The target is a DUF7768 domain-containing protein, or possibly a single domain of it.

Target sequence: MKKVYICSPYRPTGQNPEAERKRNVEKAQTACRLAIDAGYLPLAPHLYFTQMLNDDELFERFLGMAYGSLWLDEADEMWVIGTELSDGMKQELEYARKKNIPVTMKKV

Starting minibinder sequence: METKKEKKKEEEDFKKAVKLLEKFVEVMEKLMEMKENGADPKDIEKLEKKAYELMNEVTKLYNKLSGEMTSEFRKIQAKILTEEMKKRKKKKKN

Predicted starting complex, target first:
């Protein structure tokens, strides 16, 4: 079974951060469902580690970034969700390129 | 072909990134103490900005690393940060 890393926005950047974060979570969940329907095992660190680590706390955010990258090492592919890339998504994309992980852009 | 020079530079960047990560942990420890002691919010904010700057410096060096070295750095990063979490739990044990 192929594993796909879901690269999607999480952190709000606009005026309504709670609503934006909720939409970002829902978008990641939709991408995970598409992956399941396509026979993949989705890896979505933003959906998982943010339940145990407070992403608004710098120390815990930095730890979550490390865990997310280590999960990305296990992925067979990456799906980049959306048309605008956050700084975090750009870093994950660069990491995937360094590791020769195939990248696909997906709309949800 | 500057393979040895490139590896030495990458090792220096890696070591520097680890030192900055350790400094980040020290700053975060000071922040926790300041918040517990009711320090001036402006002093807390100033030190929070320093922590962000250290994180950004670590990230810049990290981005220069090869794919193998990025994986090694993230393992060390997780180890150092989780060791700090263990120290915090031990302080609460008594």
């Amino acid at each position: 079974m192929k594993k796909v890393y879901i690269c999607s926005p999480y952190r709000p950047t606009g005026q309504n951060p709670e609503a934006e974060r909720k939409r970002n979570v829902e978008k990641a969940q939709t991408a995970c469902r598409l992956a399941i329907d396509a026979g993949y095992l989705p890896l979505a660190p933003h959906l998982y580690f943010t339940q145990m680590l407070n992403d608004d706390e710098l120390f815990e955010r930095f730890l979550g970034m490390a865990y997310g990258s280590l999960w990305l090492d296990e992925a067979d592919e990456m799906w980049v969700i959306g048309t605008e890339l956050s700084d975090g998504m750009k870093q994950e994309l660069e990491y995937a390129r360094k590791k020769n992980i195939p990248v696909t852009m997906k709309k949800v | 072909m500057e393979t040895k020079k490139e590896k030495k530079k990458e090792e220096e960047d890696f070591k520097k990134a680890v030192k900055l990560l350790e400094k980040f942990v020290e700053v975060m420890e000071k922040l926790m103490e300041m918040k517990e002691n009711g320090a001036d919010p402006k002093d807390i904010e100033k030190l929070e900005k320093k922590a962000y700057e250290l994180m950004n410096e670590v990230t810049k060096l990290y981005n220069k690393l090869s794919g193998e070295m990025t994986s090694e750095f993230r393992k060390i990063q997780a180890k150092i940060l989780t060791e700090e979490m263990k120290k915090r739990k031990k302080k609460k044990k008594n």

All the structures and binding changes described here were predicted by computation, and none was checked by experiment.

The first variant made the substitutions T59S and E84L in the starting binder, and it was predicted to impair binding severely. Binder T59, in helix 2, had only grazed target Q91, while binder E84, in helix 3, had rested against target F59. Leucine might seem a natural partner for that aromatic ring, but the variant could not be placed reliably on the target, so no new contacts were available to explain the loss.

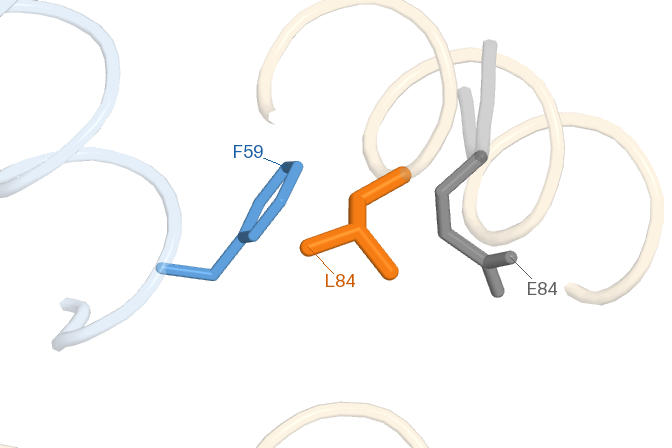
E84L beside target F59, with the old side chain in gray, the new one in orange and target residues in blue. The close-ups each come from a single predicted structure, whose polar contacts are dashed; some don't hold up in repeat predictions, and the text doesn't count them.

With F24V and E68R, the modelled interaction got weaker. Binder F24, in helix 1, had reached across target L58, F59 and F62, whereas the smaller valine met only F62. Position 68 went from a faint contact with target K99 to no lasting contact. The large ring was probably needed to cover this hydrophobic patch, although the two substitutions were not separated.

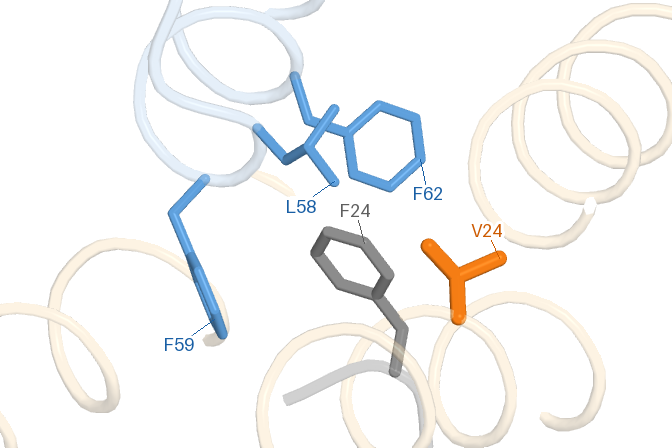
F24V with target L58, F59 and F62.

A variant carrying L21Y, K75I and Q77W scored far below the starting design. Binder L21 and Q77 had both touched target F62, and Q77 had also hydrogen-bonded to its backbone and met target A66. Binder K75 had hardly reached target L70. No dependable complex emerged, and crowding of target F62 by two bulky rings was only one possible cause.

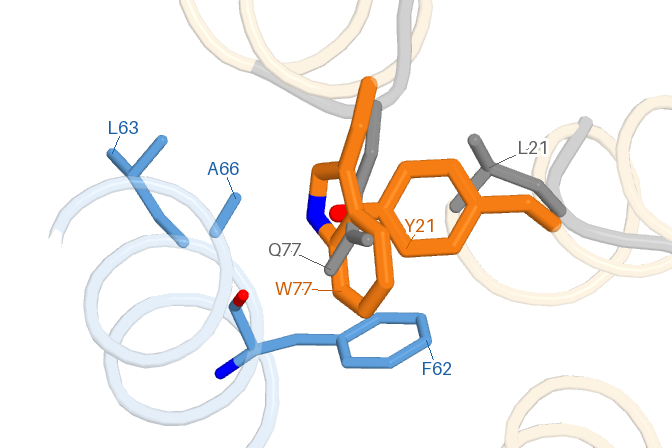
Q77W and L21Y, laid onto the starting design's pose, with target F62, L63 and A66.

Next came M28Q and G67P, which were predicted to improve binding. Glutamine at binder position 28 lay against target F59, as methionine had. At the start of helix 3, glycine had scarcely met target K98 and K99, but proline packed against both. Proline suits a helix's first turn and restricts the backbone, which may have helped. The gain came even though binder S71 lost hydrogen bonds to target Y95 and K99, and binder R74 lost one to target S69. This variant became the parent, the design on which further substitutions were made.

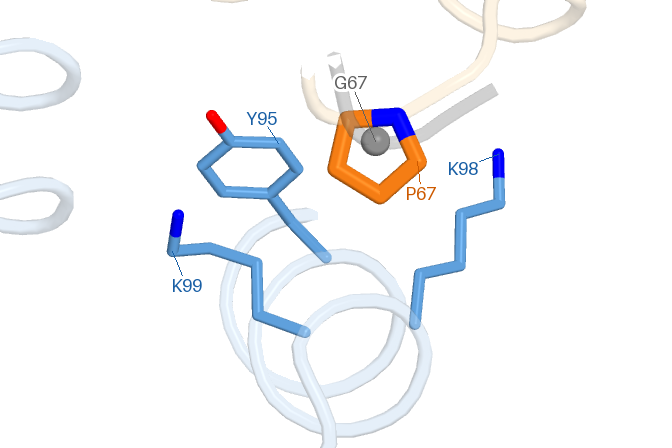
G67P with target Y95, K98 and K99.

S71T, R74L and M85L, all in helix 3, together scored below that parent. Threonine kept the hydrogen bond to target D73 and added one to target K99. Leucine at 74 retained the arginine's contacts with target A66, S69 and L70 and also reached Y95, while leucine at 85 stayed on target F59. The contacts did not explain the decline, though removing a positive charge near the target's acidic D73 may have mattered.

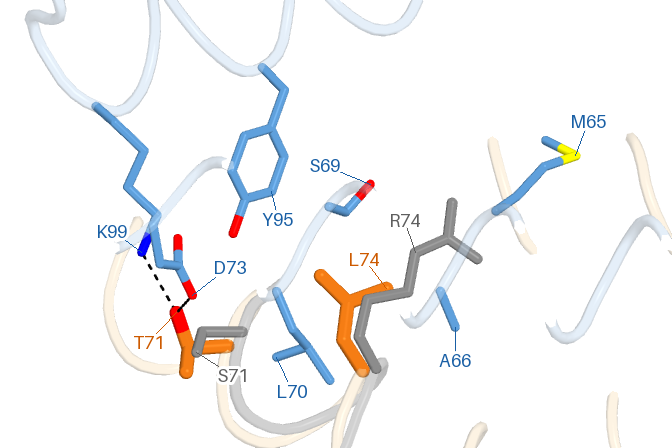
R74L and S71T with target M65, A66, S69, L70, D73, Y95 and K99.

The pair Q77A and L81Y was predicted to impair binding. Alanine could not make the glutamine's hydrogen bond to the backbone of target F62, and it touched target F59 instead. Binder L81 had sat among target F59, F62 and L63, but tyrosine gave up F62 and hydrogen-bonded to target E60. The whole binder shifted, and its L21 and F24 also left target F62. A new polar bond apparently did not repay the disturbed packing.

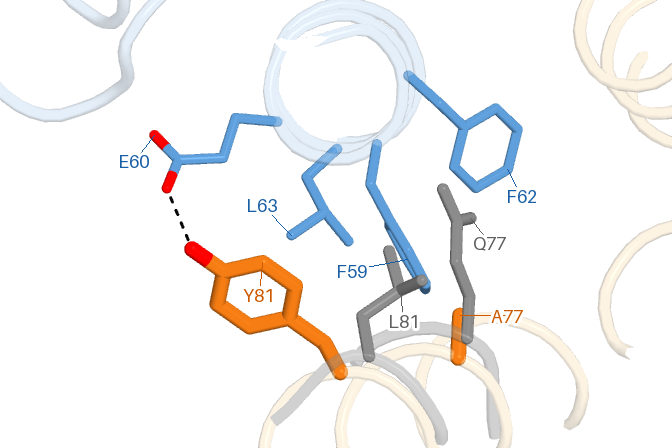
L81Y and Q77A with target F59, E60, F62 and L63, the parent laid onto the variant's pose.

When L21F was combined with L81I, the modelled interaction weakened. Isoleucine kept all three of the leucine's partners, but phenylalanine at 21 no longer held on to target F62. Elsewhere, binder F24 lost target F59, and binder Y52 and M55 lost target L58. Other helix 1 residues picked up those two partners, suggesting that the hydrophobic face had rearranged into a poorer fit.

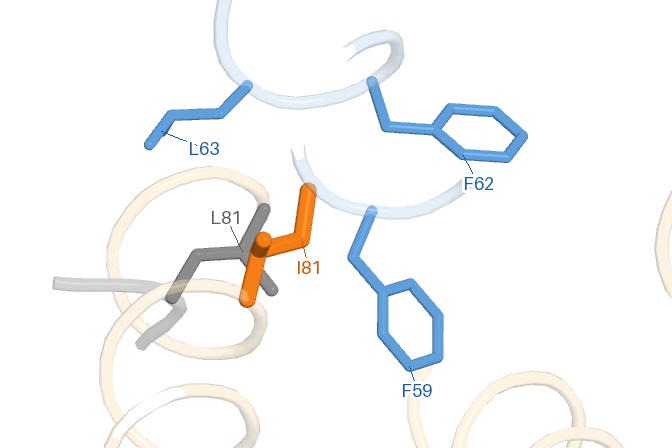
L81I with target F59, F62 and L63.

A51Q and T59I, both in helix 2, scored above the parent. Alanine had been almost out of reach of target L58, and the longer glutamine lay against it. Threonine had only brushed target F62 and Q91, whereas isoleucine packed on target M65, a good match between nonpolar side chains. Either or both may have helped by closing a gap, and the pair was carried forward in the new parent.

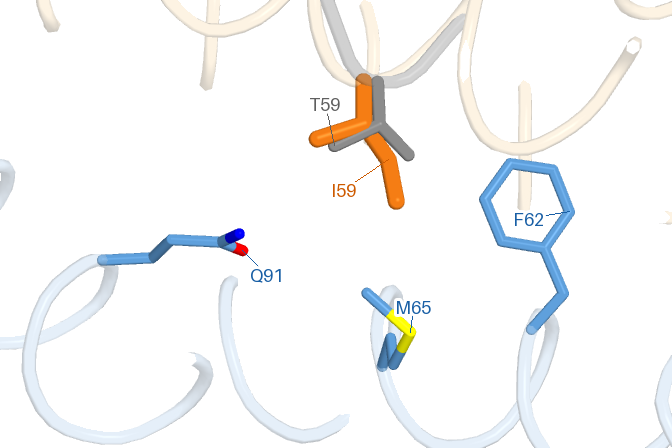
T59I with target F62, M65 and Q91.

The combination of L21P, M55W and N63E was predicted to impair binding greatly. Proline lost the contact with target F62 and, sitting well inside helix 1, probably strained the helix. Tryptophan at 55 kept target F62 but exchanged target L58 for M65. Glutamate at 63 barely met target K98, despite their opposite charges, and the backbone hydrogen bond seen with asparagine disappeared. Any of the three could have contributed.

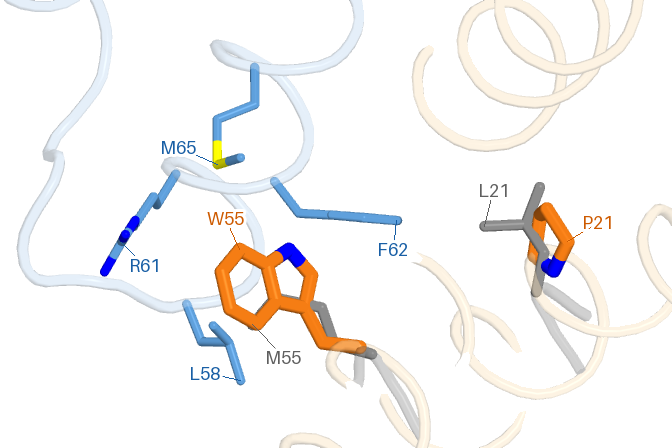
M55W and L21P with target L58, R61, F62 and M65.

With V58I, T70A and M85L, the modelled interaction got stronger. Each binder position kept its partner: 58 on target F62, 70 on target Y95 and 85 on target F59. Binder L21 even lost target F62, and binder F24 lost target L58, so the contacts did not account for the gain. Alanine and leucine favor helices, which may have steadied helix 3. M85L had also appeared in a lower-scoring variant, showing how hard it is to judge one substitution within a group. All three passed into the next parent.

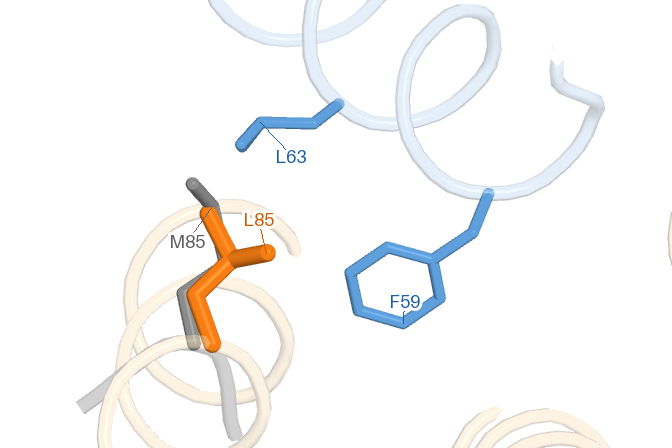
M85L with target F59 and L63.

E10D, M55V and K60A left predicted binding about the same, and the parent was retained. Binder positions 10 and 60 had no lasting contact with the target before or after. Valine at 55 still reached target L58 and F62, so a smaller hydrophobic side chain seemed sufficient there.

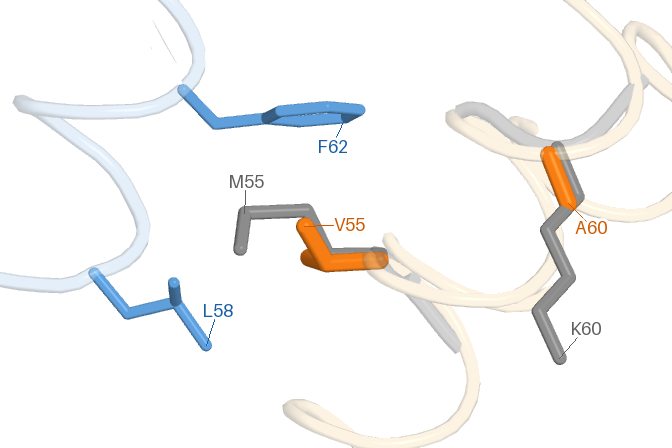
M55V and K60A with target L58 and F62.

A variant with F24L, Q28V and R88K scored below the parent. Leucine at 24 kept target F62 but lost F59, while valine at 28 touched both target L58 and F59. Binder R88 had formed a salt bridge with target E57, and lysine, despite carrying the same charge, only grazed target F59. Binder Q51, Y52 and M55 all came away from target L58. The lost ring and the lost salt bridge were both plausible causes.

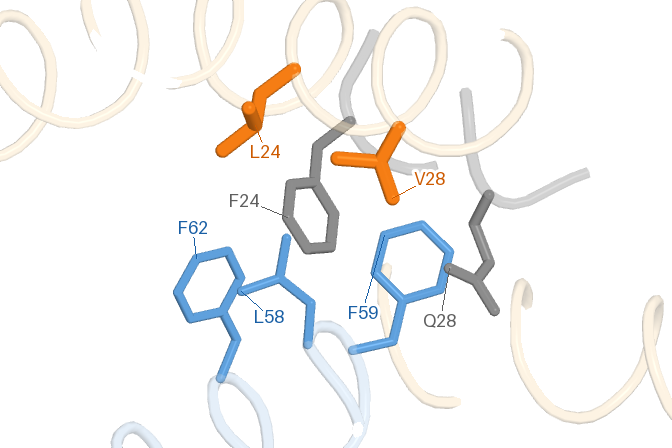
F24L and Q28V with target L58, F59 and F62.

S71T together with R74H was predicted to impair binding. Threonine touched target D73 but hydrogen-bonded to target Y95 instead. Histidine bonded to D73 and lay against target S69 and Y95, leaving target A66 and L70. Binder Y62 also lost a hydrogen bond to target S69. Arginine's length and charge may suit this site, but both replacements so far had come with S71T, which could have shared the blame.

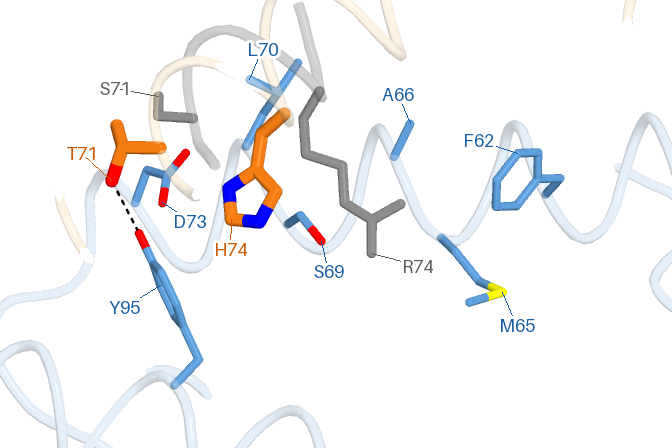
R74H and S71T with target F62, M65, A66, S69, L70, D73 and Y95.

After Y62V, T82A and K89A, the modelled interaction was essentially unchanged, so the parent stayed. Valine dropped the tyrosine's hydrogen bond to target S69. Alanine at 82 only skimmed target L63 and Y67, where threonine had packed on L63, and position 89 remained without a partner. Those lost contacts therefore appeared dispensable, a reminder that a visible hydrogen bond need not contribute much.

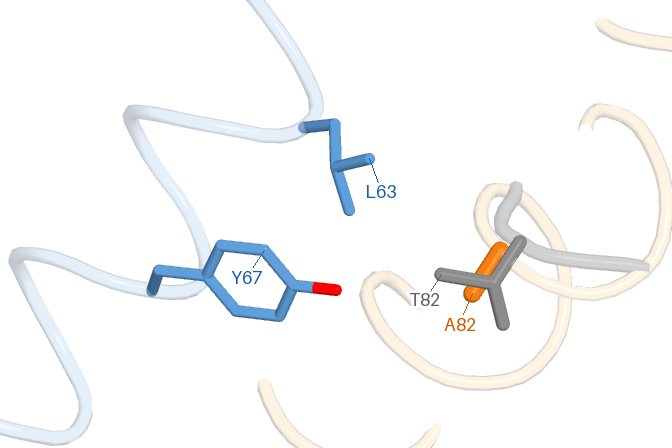
T82A with target L63 and Y67.

E26D and M55V scored level with the parent and were not adopted. Neither acidic residue at binder position 26 engaged the target, and valine at 55 again preserved the contacts with target L58 and F62. This supported the view that methionine was not specifically required.

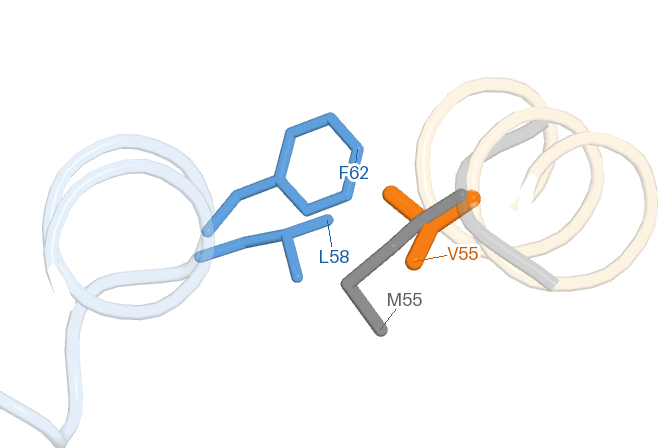
M55V with target L58 and F62.

With L65E, R74N and E84Y, the modelled interaction got much weaker. Glutamate, in the loop before helix 3, gained a backbone hydrogen bond to target K98, and tyrosine at 84 stayed on target F59. Asparagine at 74 bonded to target D73 but lost target A66. Binder I59 came off target M65, and binder P67 off target K99. A decline without S71T added weight to the case for arginine at 74, although the other two substitutions could have accounted for it.

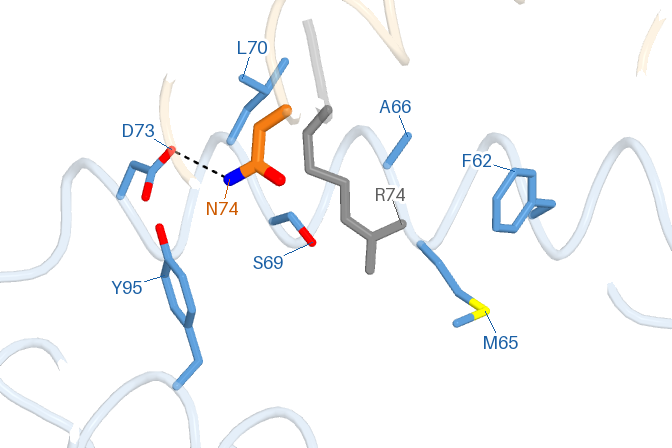
R74N with target F62, M65, A66, S69, L70, D73 and Y95.

Q28F, I58W and L81K scored far below the parent. Binder Q28 had touched target F59, binder I58 target F62, and binder L81 both of these plus target L63. The variant had no trustworthy placement on the target. Two large rings may have overfilled the interface, and lysine would have brought a charge into a nonpolar site, where burying it is costly.

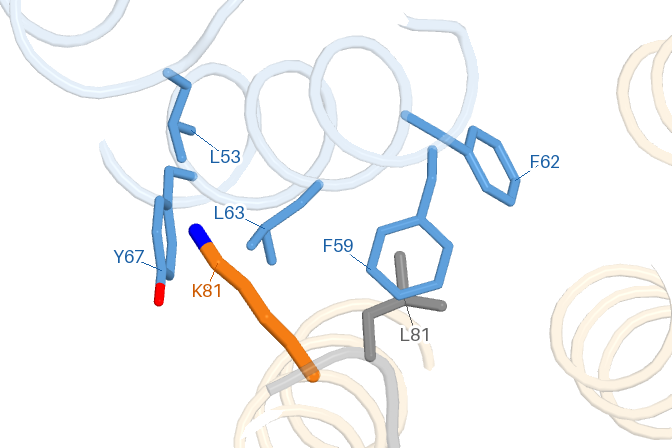
L81K, laid onto the parent's pose, with target L53, F59, F62, L63 and Y67.

K35R and I58V made no appreciable difference to predicted binding, and the parent was kept. Position 35 stayed clear of the target, and valine at 58 met target F62 just as isoleucine had. Since this reversed V58I at no evident cost, the earlier gain more likely came from T70A, M85L or both.

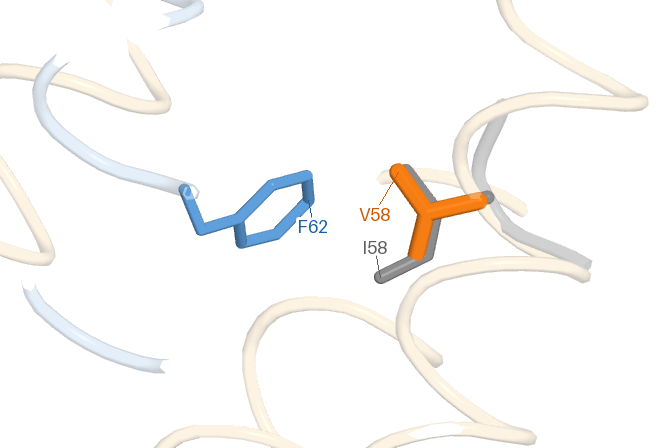
I58V with target F62.

F24L paired with T82Y was predicted to impair binding severely. Leucine again held target F62 and lost F59, in line with the other replacements of binder F24. Tyrosine at 82 gave up target L63 and found no steady partner. Alanine had been tolerated there with little contact, so any harm from tyrosine probably arose from its bulk. The few contact changes did not explain the size of the drop.

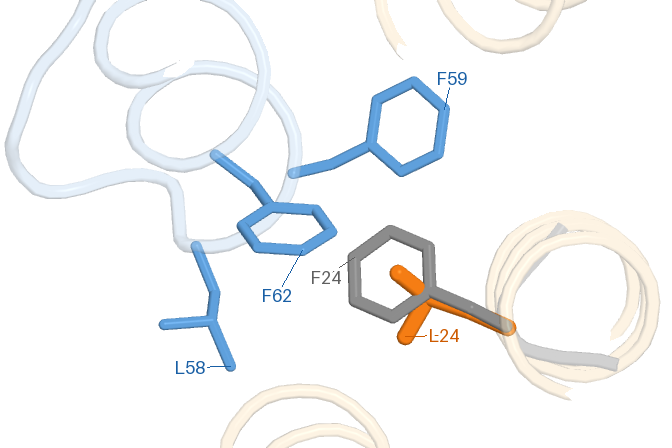
F24L with target L58, F59 and F62.

The best design overall carried M28Q, A51Q, V58I, T59I, G67P, T70A and M85L. It scored far above the starting binder, and its interface was predicted with confidence.

Final minibinder sequence: METKKEKKKEEEDFKKAVKLLEKFVEVQEKLMEMKENGADPKDIEKLEKKQYELMNEIIKLYNKLSPEMASEFRKIQAKILTEELKKRKKKKKN

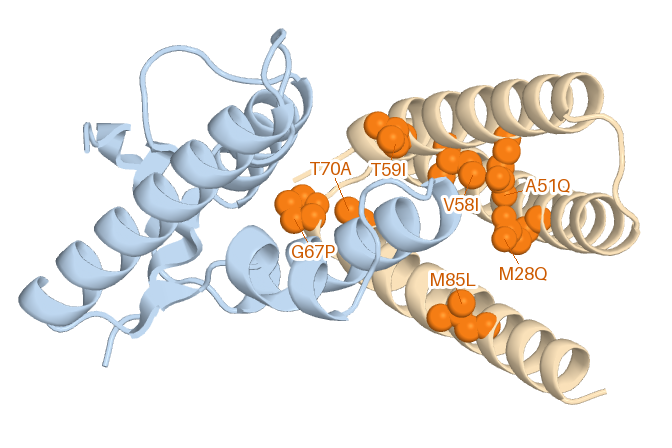
The final complex, with the target in pale blue, the binder in pale orange and side chains that differ from the start as orange spheres.

The predictions favor a binder that closely covers the target's hydrophobic L58, F59, F62 and L63. On the binder, that meant phenylalanine at 24, leucine at 81 and modest aliphatic side chains at 55, 58 and 85, with Q77 bonding to the backbone of target F62. Around this core, the preferred designs had glutamine at 51 on target L58, isoleucine at 59 on target M65, proline at 67 against target K98 and K99, and alanine at 70 on target Y95. They also kept binder S71 bonded to target D73, binder R74 along target A66, S69 and L70, and binder R88 paired with target E57.

Because substitutions came in groups, these preferences are inferences. The predictions argue against shrinking binder F24, replacing binder R74, placing proline inside helix 1 or burying a charge at 81. They also disfavor new aromatic rings at binder positions 21, 28, 55, 58, 77, 81, 82 and 84, where side chains that fit the existing space fared better.